Side-chain preferences of a minibinder against a nucleotidyltransferase domain protein

The starting design is a helical minibinder of 76 residues that lays its third and fourth helices against a nucleotidyltransferase domain protein from Betaproteobacteria.

Target sequence: MAWIDEAALCLTGKLPEGSRLIVFGSQARGDARLDSDVDLLVIEPEVSNRFAEMARISTLLGQKLIPADVVVLSAAAFERQKSIINTLAWRADREGSLHEFAA

Starting binder sequence: MSEVEELRQLVREAFAGAGKRAYIEHKPLAYAIEEGLDSVKEMRNLLEFLSKSSDPDLQAVYKILKEKFEEIEAQQ

Folding the sequences together gives this model.
């Protein structure tokens, strides 16, 4: 049941310190929206190529049989985008379930 | 500003033009690209990522996006 807890456990020690996870879309709330297919938003303090990072995280989760659609944003990008209506960051900020790693 | 929006529009067009409606089938990736794409550096990072993908839909997107981006660079 706690899909996010399994994903967080899988990623423990695999992400930069200060990273946050937000679960949203149908996986998070049981409320399917057609434009909310993302399962997991990973917010990292800094990221050089977030597209490569998305692939890395998806591979890590897949190795543990956790199928997830992953999006990565830097903290700066998340802060900029969460004020823009209908972006992923905006939806994550309003509707997502935040999971902070035990720092 | 308008340069960033132009880059995002190129991505939308490349996904639509891939012929398999890849934008719809890869909607989470499309969102990640559009919302985080805020510079030429990000576009180059995207192209590098796509060029290495083994997914045929993403390779189709890569070819279209690369051509459109090169046209823009040639105009500058």
């Amino acid at each position: 049941m706690a899909w996010i807890d399994e994903a967080a456990l899988c990623l423990t020690g695999k992400l930069p310190e200060g990273s946050r996870l937000i679960v949203f879309g149908s996986q998070a709330r049981g409320d399917a929206r057609l434009d909310s297919d993302v399962d997991l938003l990973v917010i990292e303090p800094e990221v050089s190529n977030r597209f490569a990072e998305m692939a890395r995280i998806s591979t890590l989760l897949g190795q543990k049989l956790i199928p997830a659609d992953v999006v990565v944003l830097s903290a700066a990008a998340f802060e900029r985008q969460k004020s823009i209506i209908n972006t992923l960051a905006w939806r994550a900020d309003r509707e997502g379930s935040l999971h902070e790693f035990a720092a | 500003m308008s340069e960033v929006e132009e880059l995002r529009q190129l991505v939308r067009e490349a996904f639509a033009g891939a012929g398999k409606r890849a934008y719809i089938e890869h909607k989470p990736l499309a969102y990640a690209i559009e919302e985080g794409l805020d510079s030429v550096k990000e576009m180059r990072n995207l192209l590098e990522f796509l060029s290495k993908s083994s997914d045929p839909d993403l390779q189709a997107v890569y070819k279209i996006l690369k051509e459109k981006f090169e046209e823009i660079e040639a105009q500058q």

The binder's Ile33, Asn45, Leu46 and Phe49 gather around target Phe51, while its Leu29 and Ala32 rest on target Met54. Salt bridges join binder Glu42 to target Arg50 and binder Asp38 to target Arg80. Every gain, loss or lack of change described here, like every structure, is estimated by computation rather than measured. Each step is compared with the parent sequence, meaning the best design up to that point.

The first step changes Glu35 to Asn and Leu46 to Ile. Glu35 lies against target Thr87 and Leu88, with hydrogen bonds to Gln81 and Leu88, and Leu46 touches target Phe51. The pair is predicted to be damaging and is dropped. The model finds no reliable placement for the binder, and neither substitution can be blamed alone.

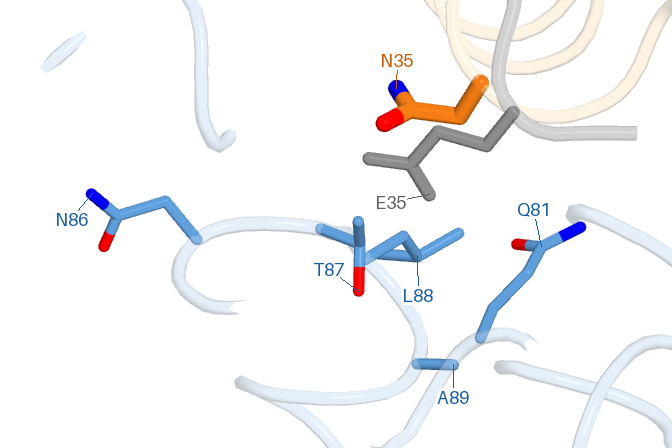
Glu35 to Asn near target Gln81, Thr87 and Leu88, with the old side chain in gray, the new one in orange and target residues in blue. Only one of the repeated predictions is pictured each time, with dashes for its possible hydrogen bonds; the discussion ignores those that don't recur across predictions.

Gly36 to Val alters a residue that only grazes target Arg50 and Gln81. The substitution is predicted to be tolerated, without a clear gain, so the parent sequence stays. Valine meets target Arg50 and Leu73 and hydrogen-bonds to Arg50 through its backbone, yet these added contacts bring no evident benefit.

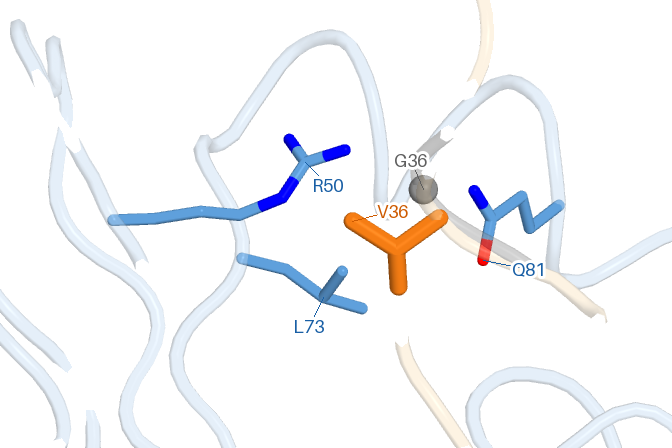
Gly36 to Val, with target Arg50, Leu73 and Gln81.

Ile33, which leans on target Phe51, is next changed to Tyr. By the model, binding is about as likely as before, and the substitution is not kept. Tyrosine leans on the same ring, suggesting that the particular shape of isoleucine matters little here.

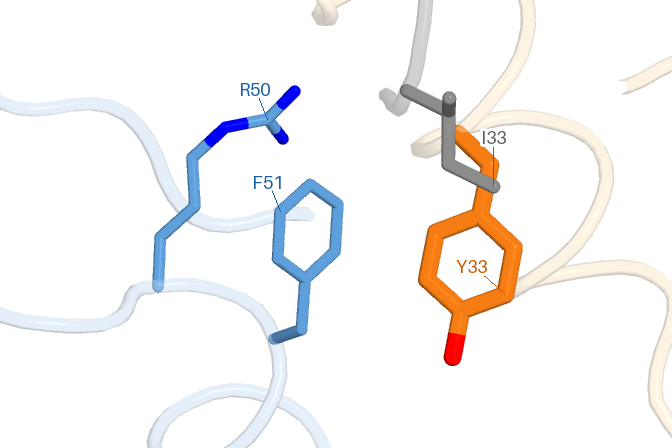
Ile33 to Tyr beside target Arg50 and Phe51.

Phe49 to Asn replaces a ring on the fourth helix that covers target Phe51, Ala52 and Ala55. The model rates this variant less likely to bind. No dependable pose remains, probably because a small polar amide cannot cover this nonpolar patch.

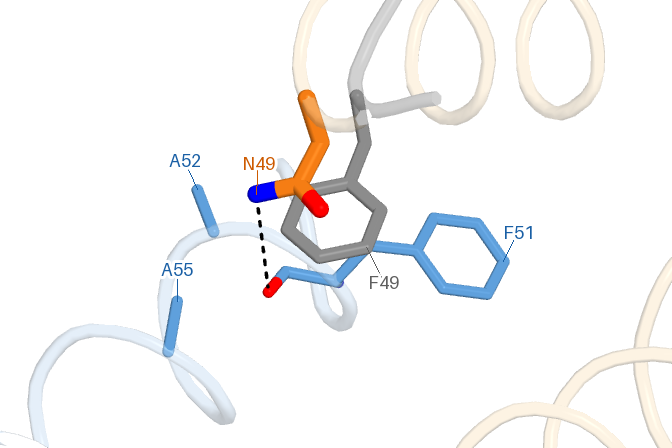
Phe49 to Asn, with target Phe51, Ala52 and Ala55.

The next step combines Gly36 to Thr with Asp38 to Glu. The glycine makes only slight contact, and the aspartate, in the loop between the two interface helices, pairs with target Arg80. The combination is predicted to be strongly advantageous and becomes the parent sequence. Thr36 makes backbone hydrogen bonds to target Arg50 and Gln81, adds a side-chain bond to Arg50, and nestles against Leu73 and Leu88. Glu38 keeps the salt bridge and also hydrogen-bonds to target Gln81. Both a compact hydroxyl-bearing residue and a longer acid plausibly suit this partly polar site, though this step cannot separate them.

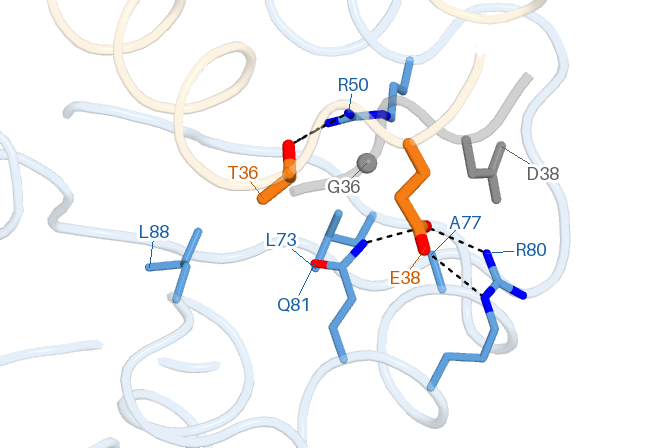
Gly36 to Thr and Asp38 to Glu among target Arg50, Leu73, Arg80, Gln81 and Leu88.

Tyr31 to Arg is then made together with Glu42 to Phe. Tyr31 touches target Asp35, Val38 and Leu88 and hydrogen-bonds to Arg91, while Glu42 pairs with target Arg50. The predicted effect is severely damaging, and the binder can no longer be placed with confidence. Loss of the tyrosine ring, the salt bridge or both could be responsible.

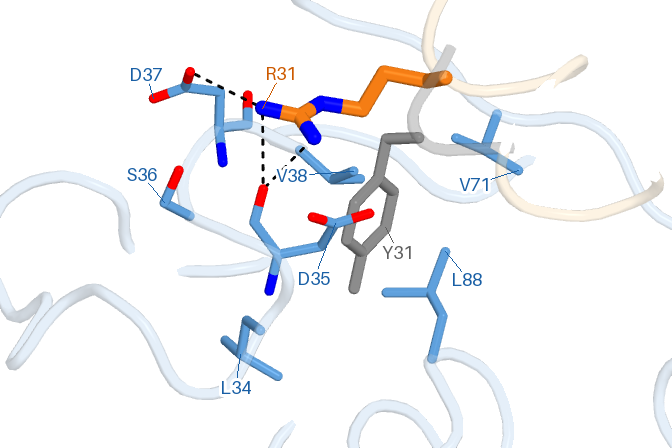
Tyr31 to Arg, with target Asp35, Val38 and Leu88.

Thr36 to Gln lengthens the residue that links target Arg50, Gln81, Leu73 and Leu88. This variant is much less likely to bind, by the model. Glutamine still bonds to target Arg50 but loses Gln81 and both leucines, so hydrogen bonding to the arginine appears insufficient without a compact fit.

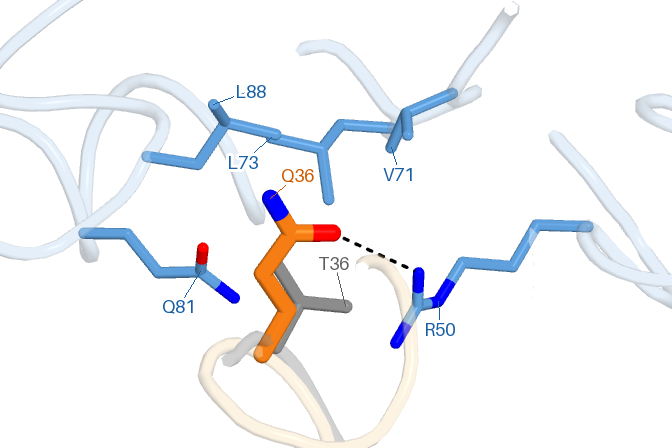
Thr36 to Gln amid target Arg50, Leu73, Gln81 and Leu88.

Another step pairs Glu35 to Arg with Phe49 to Trp. In the parent sequence, Glu35 now forms a salt bridge with target Arg91, and Phe49 covers target Phe51, Ala52 and Ala55. Together the substitutions are predicted to be highly damaging. Tryptophan reaches the same patch, but the salt bridge disappears and the binder shifts, with its Leu29 and Tyr31 losing nonpolar contacts. Either charge reversal or added bulk might cause the shift.

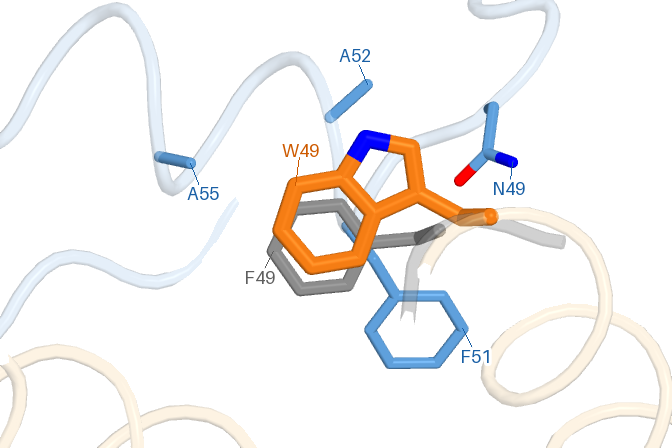
Phe49 to Trp, with target Phe51, Ala52 and Ala55.

Lys27 to Arg exchanges basic residues at a position that just brushes target Asp37. The model finds it tolerated but no better, and the lysine stays. Arginine merely brushes target Asp35 instead, as might be expected at the rim of an interface.

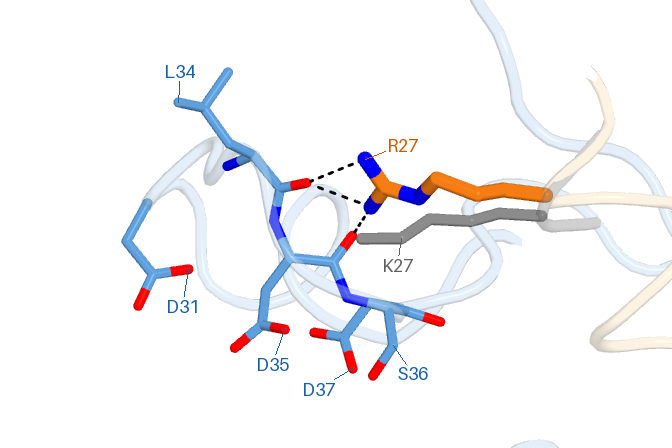
Lys27 to Arg near target Asp35 and Asp37.

Ile72 to Trp falls on the fifth helix, where the isoleucine has no lasting contact with the target. It is predicted to be advantageous and is carried forward. Tryptophan has no lasting contact either, so the interface does not explain the gain.

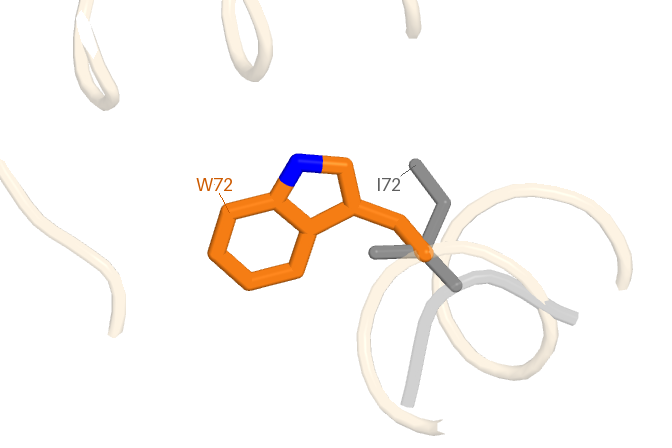
Ile72 to Trp, with no target residue near enough to be drawn.

Glu35 to Arg is now made alone, reversing the charge that pairs with target Arg91. Modelled binding becomes less likely. The new arginine only skims target Leu88 and forms no salt bridge, and a positive charge is probably unwelcome so near target Arg91.

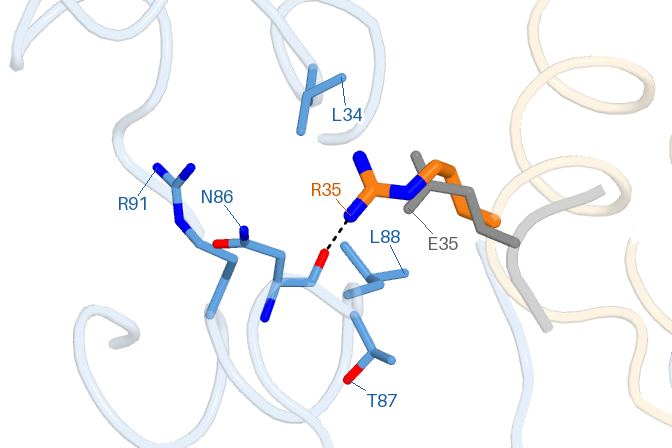
Glu35 to Arg, with target Leu88 and Arg91.

Glu42 to Lys and Leu46 to Ala together alter the partners of target Arg50 and Phe51, respectively. The prediction is that they are very damaging, with no credible bound arrangement. Lysine would bring like charges together and alanine would leave the ring less covered, but their separate shares are unknown.

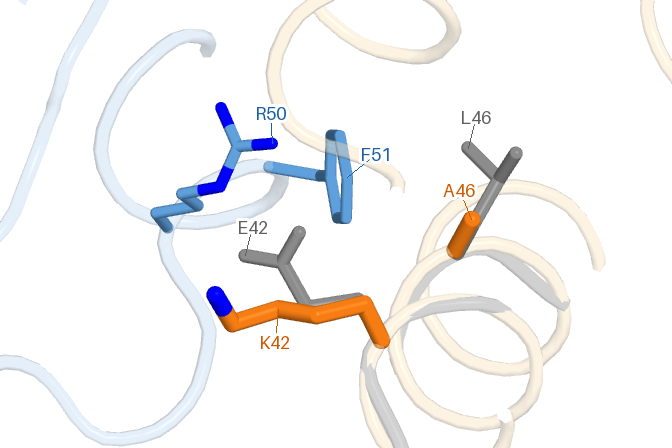
Glu42 to Lys and Leu46 to Ala, overlaid on the parent pose beside target Arg50 and Phe51.

Glu42 to Tyr changes only the acid that lies along target Arg50 and pairs with its charge. By the model, the variant is far less likely to bind. It has no reliable pose, suggesting that an aromatic ring, even with a hydroxyl group, cannot stand in for the carboxylate.

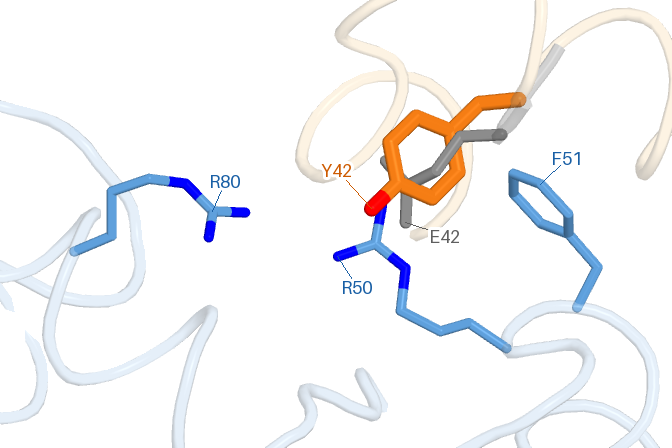
Glu42 to Tyr, with target Arg50, Phe51 and Arg80.

Leu46 to Glu puts an acid where leucine meets target Phe51. This is predicted to be strongly damaging, and no convincing complex forms. The likely cost is burying a charge against a nonpolar ring.

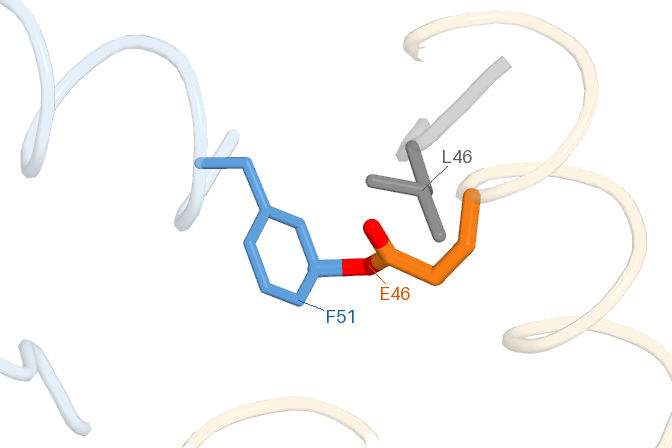
Leu46 to Glu beside target Phe51.

Thr36 to Gly removes the side chain that bonds to target Arg50 and touches Leu73 and Leu88, leaving binder Glu38 in place. The model makes binding much less likely. Glycine retains only a backbone hydrogen bond to target Arg50. This reversal shows that threonine matters in its own right, although the contribution of Glu38 remains unresolved.

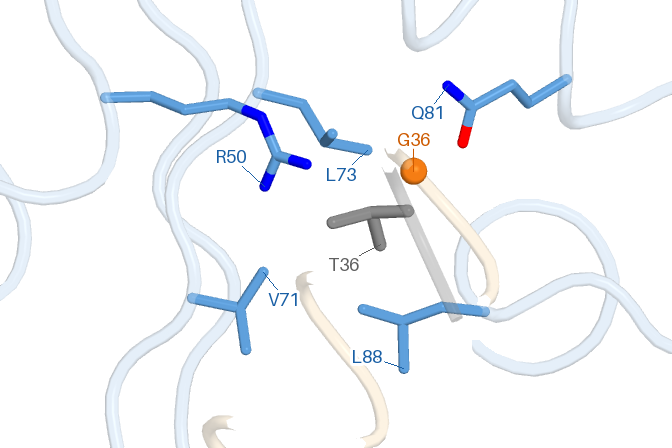
Thr36 to Gly, with target Arg50, Leu73, Gln81 and Leu88.

Thr36 to Glu places an acid in the same niche between target Arg50, Gln81 and the two leucines. It is predicted to be severely damaging. Glutamate touches target Leu73 and makes hydrogen bonds with Arg50, Gln81 and the backbone of Leu88, but the side-chain bond to Arg50 is gone, as is the salt bridge from binder Glu35. A long, charged residue may cost more to bury here than its new bonds repay.

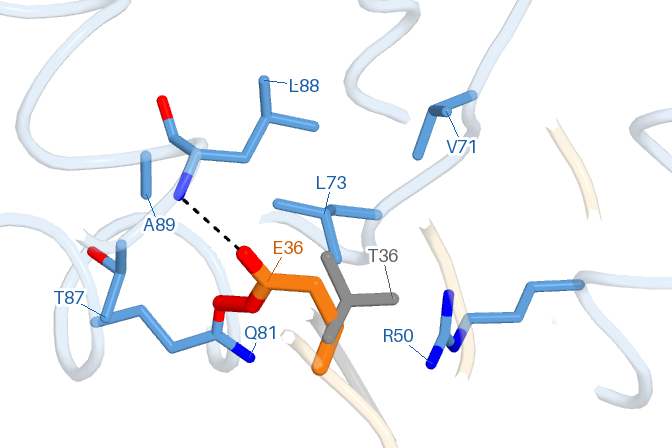
Thr36 to Glu among target Arg50, Leu73, Gln81 and Leu88.

Ile33 to Gly removes a side chain resting on target Phe51. The variant is more likely to bind, by the model, and becomes the parent sequence. Glycine hardly reaches the ring, but neighbouring binder Ala32 now meets it, while contacts with target Val71 and Leu73 and the salt bridge to Arg91 are lost. The helix may settle against the ring in a way that neither isoleucine nor tyrosine allows, though these mixed changes do not clearly explain the gain.

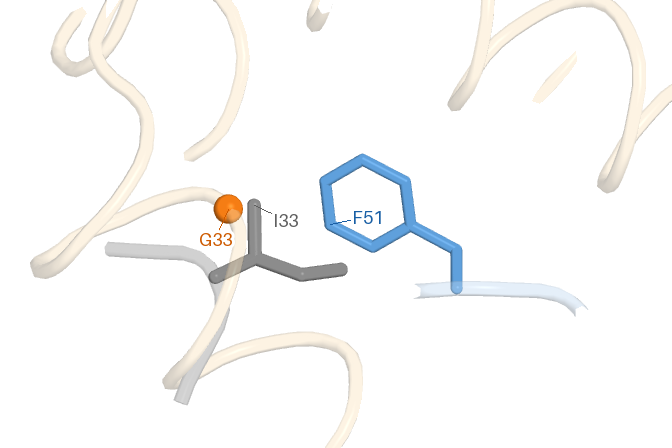
Ile33 to Gly beside target Phe51.

Glu42 to Leu swaps the partner of target Arg50 for a nonpolar residue of similar size. The computed effect is highly damaging, leaving no trustworthy pose. As with tyrosine, the missing negative charge is the simplest explanation.

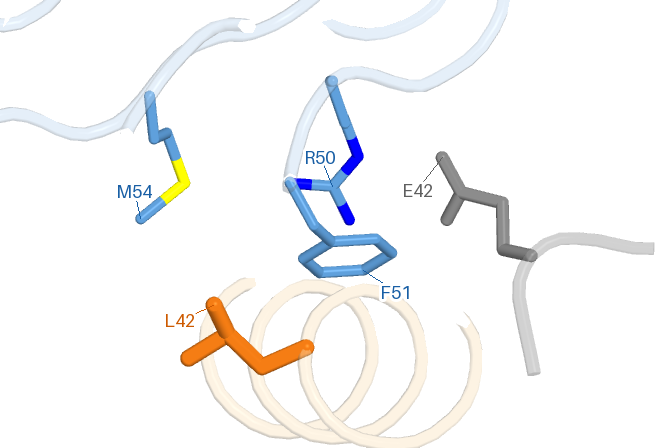
Glu42 to Leu, overlaid on the parent pose with target Arg50, Phe51 and Met54.

Tyr23 to Arg changes a residue on the second helix that only just reaches target Asp37. The substitution is predicted to be neutral and is not retained. Arginine makes no persistent contact, consistent with a peripheral position.

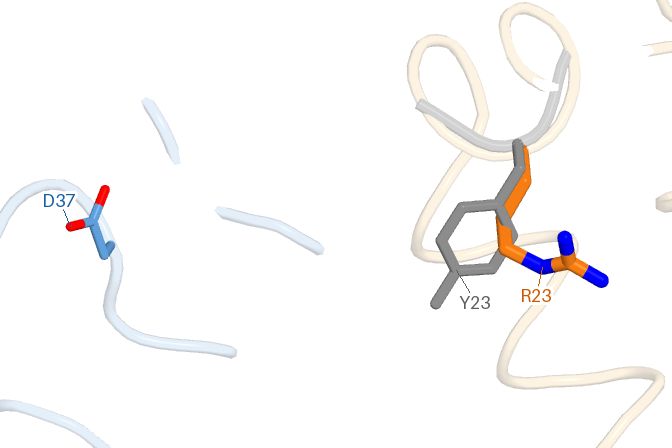
Tyr23 to Arg near target Asp37.

The best design of the series carries Gly36 to Thr, Asp38 to Glu, Ile72 to Trp and Ile33 to Gly. Its interface is confidently modelled, and it is predicted to be far more likely to bind than the starting design.

Final binder sequence: MSEVEELRQLVREAFAGAGKRAYIEHKPLAYAGEETLESVKEMRNLLEFLSKSSDPDLQAVYKILKEKFEEWEAQQ

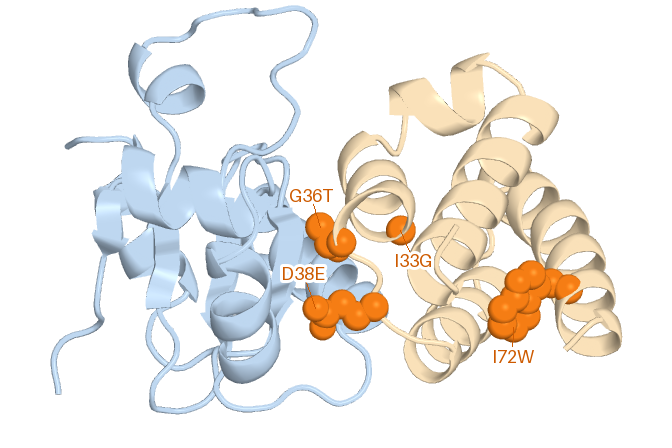
The whole final complex, with the target in pale blue, the binder in pale orange and the side chains that differ from the start as orange spheres.

Against this target, the predictions favor a binder that surrounds target Phe51 with nonpolar groups and gives target Arg50 well-fitted polar partners. On the binder, Leu46 and Phe49 cover the ring, joined by Leu29, Ala32 and Asn45, the last of which also hydrogen-bonds to the adjoining target loop. Binder Tyr31 extends the packing to target Val38 and Leu88. Target Arg50 is best served by an acid at binder position 42 and a compact threonine at 36, while binder Glu38 engages target Arg80 and Gln81. Glycine at 33 and tryptophan at 72 are also favored, for less certain reasons, and arginine at 23 or 27 makes little difference. The predictions disfavor losing the acid at 42, placing polar residues at 46 or 49, putting arginine at 35, and replacing the threonine at 36 with either glycine or a long polar side chain.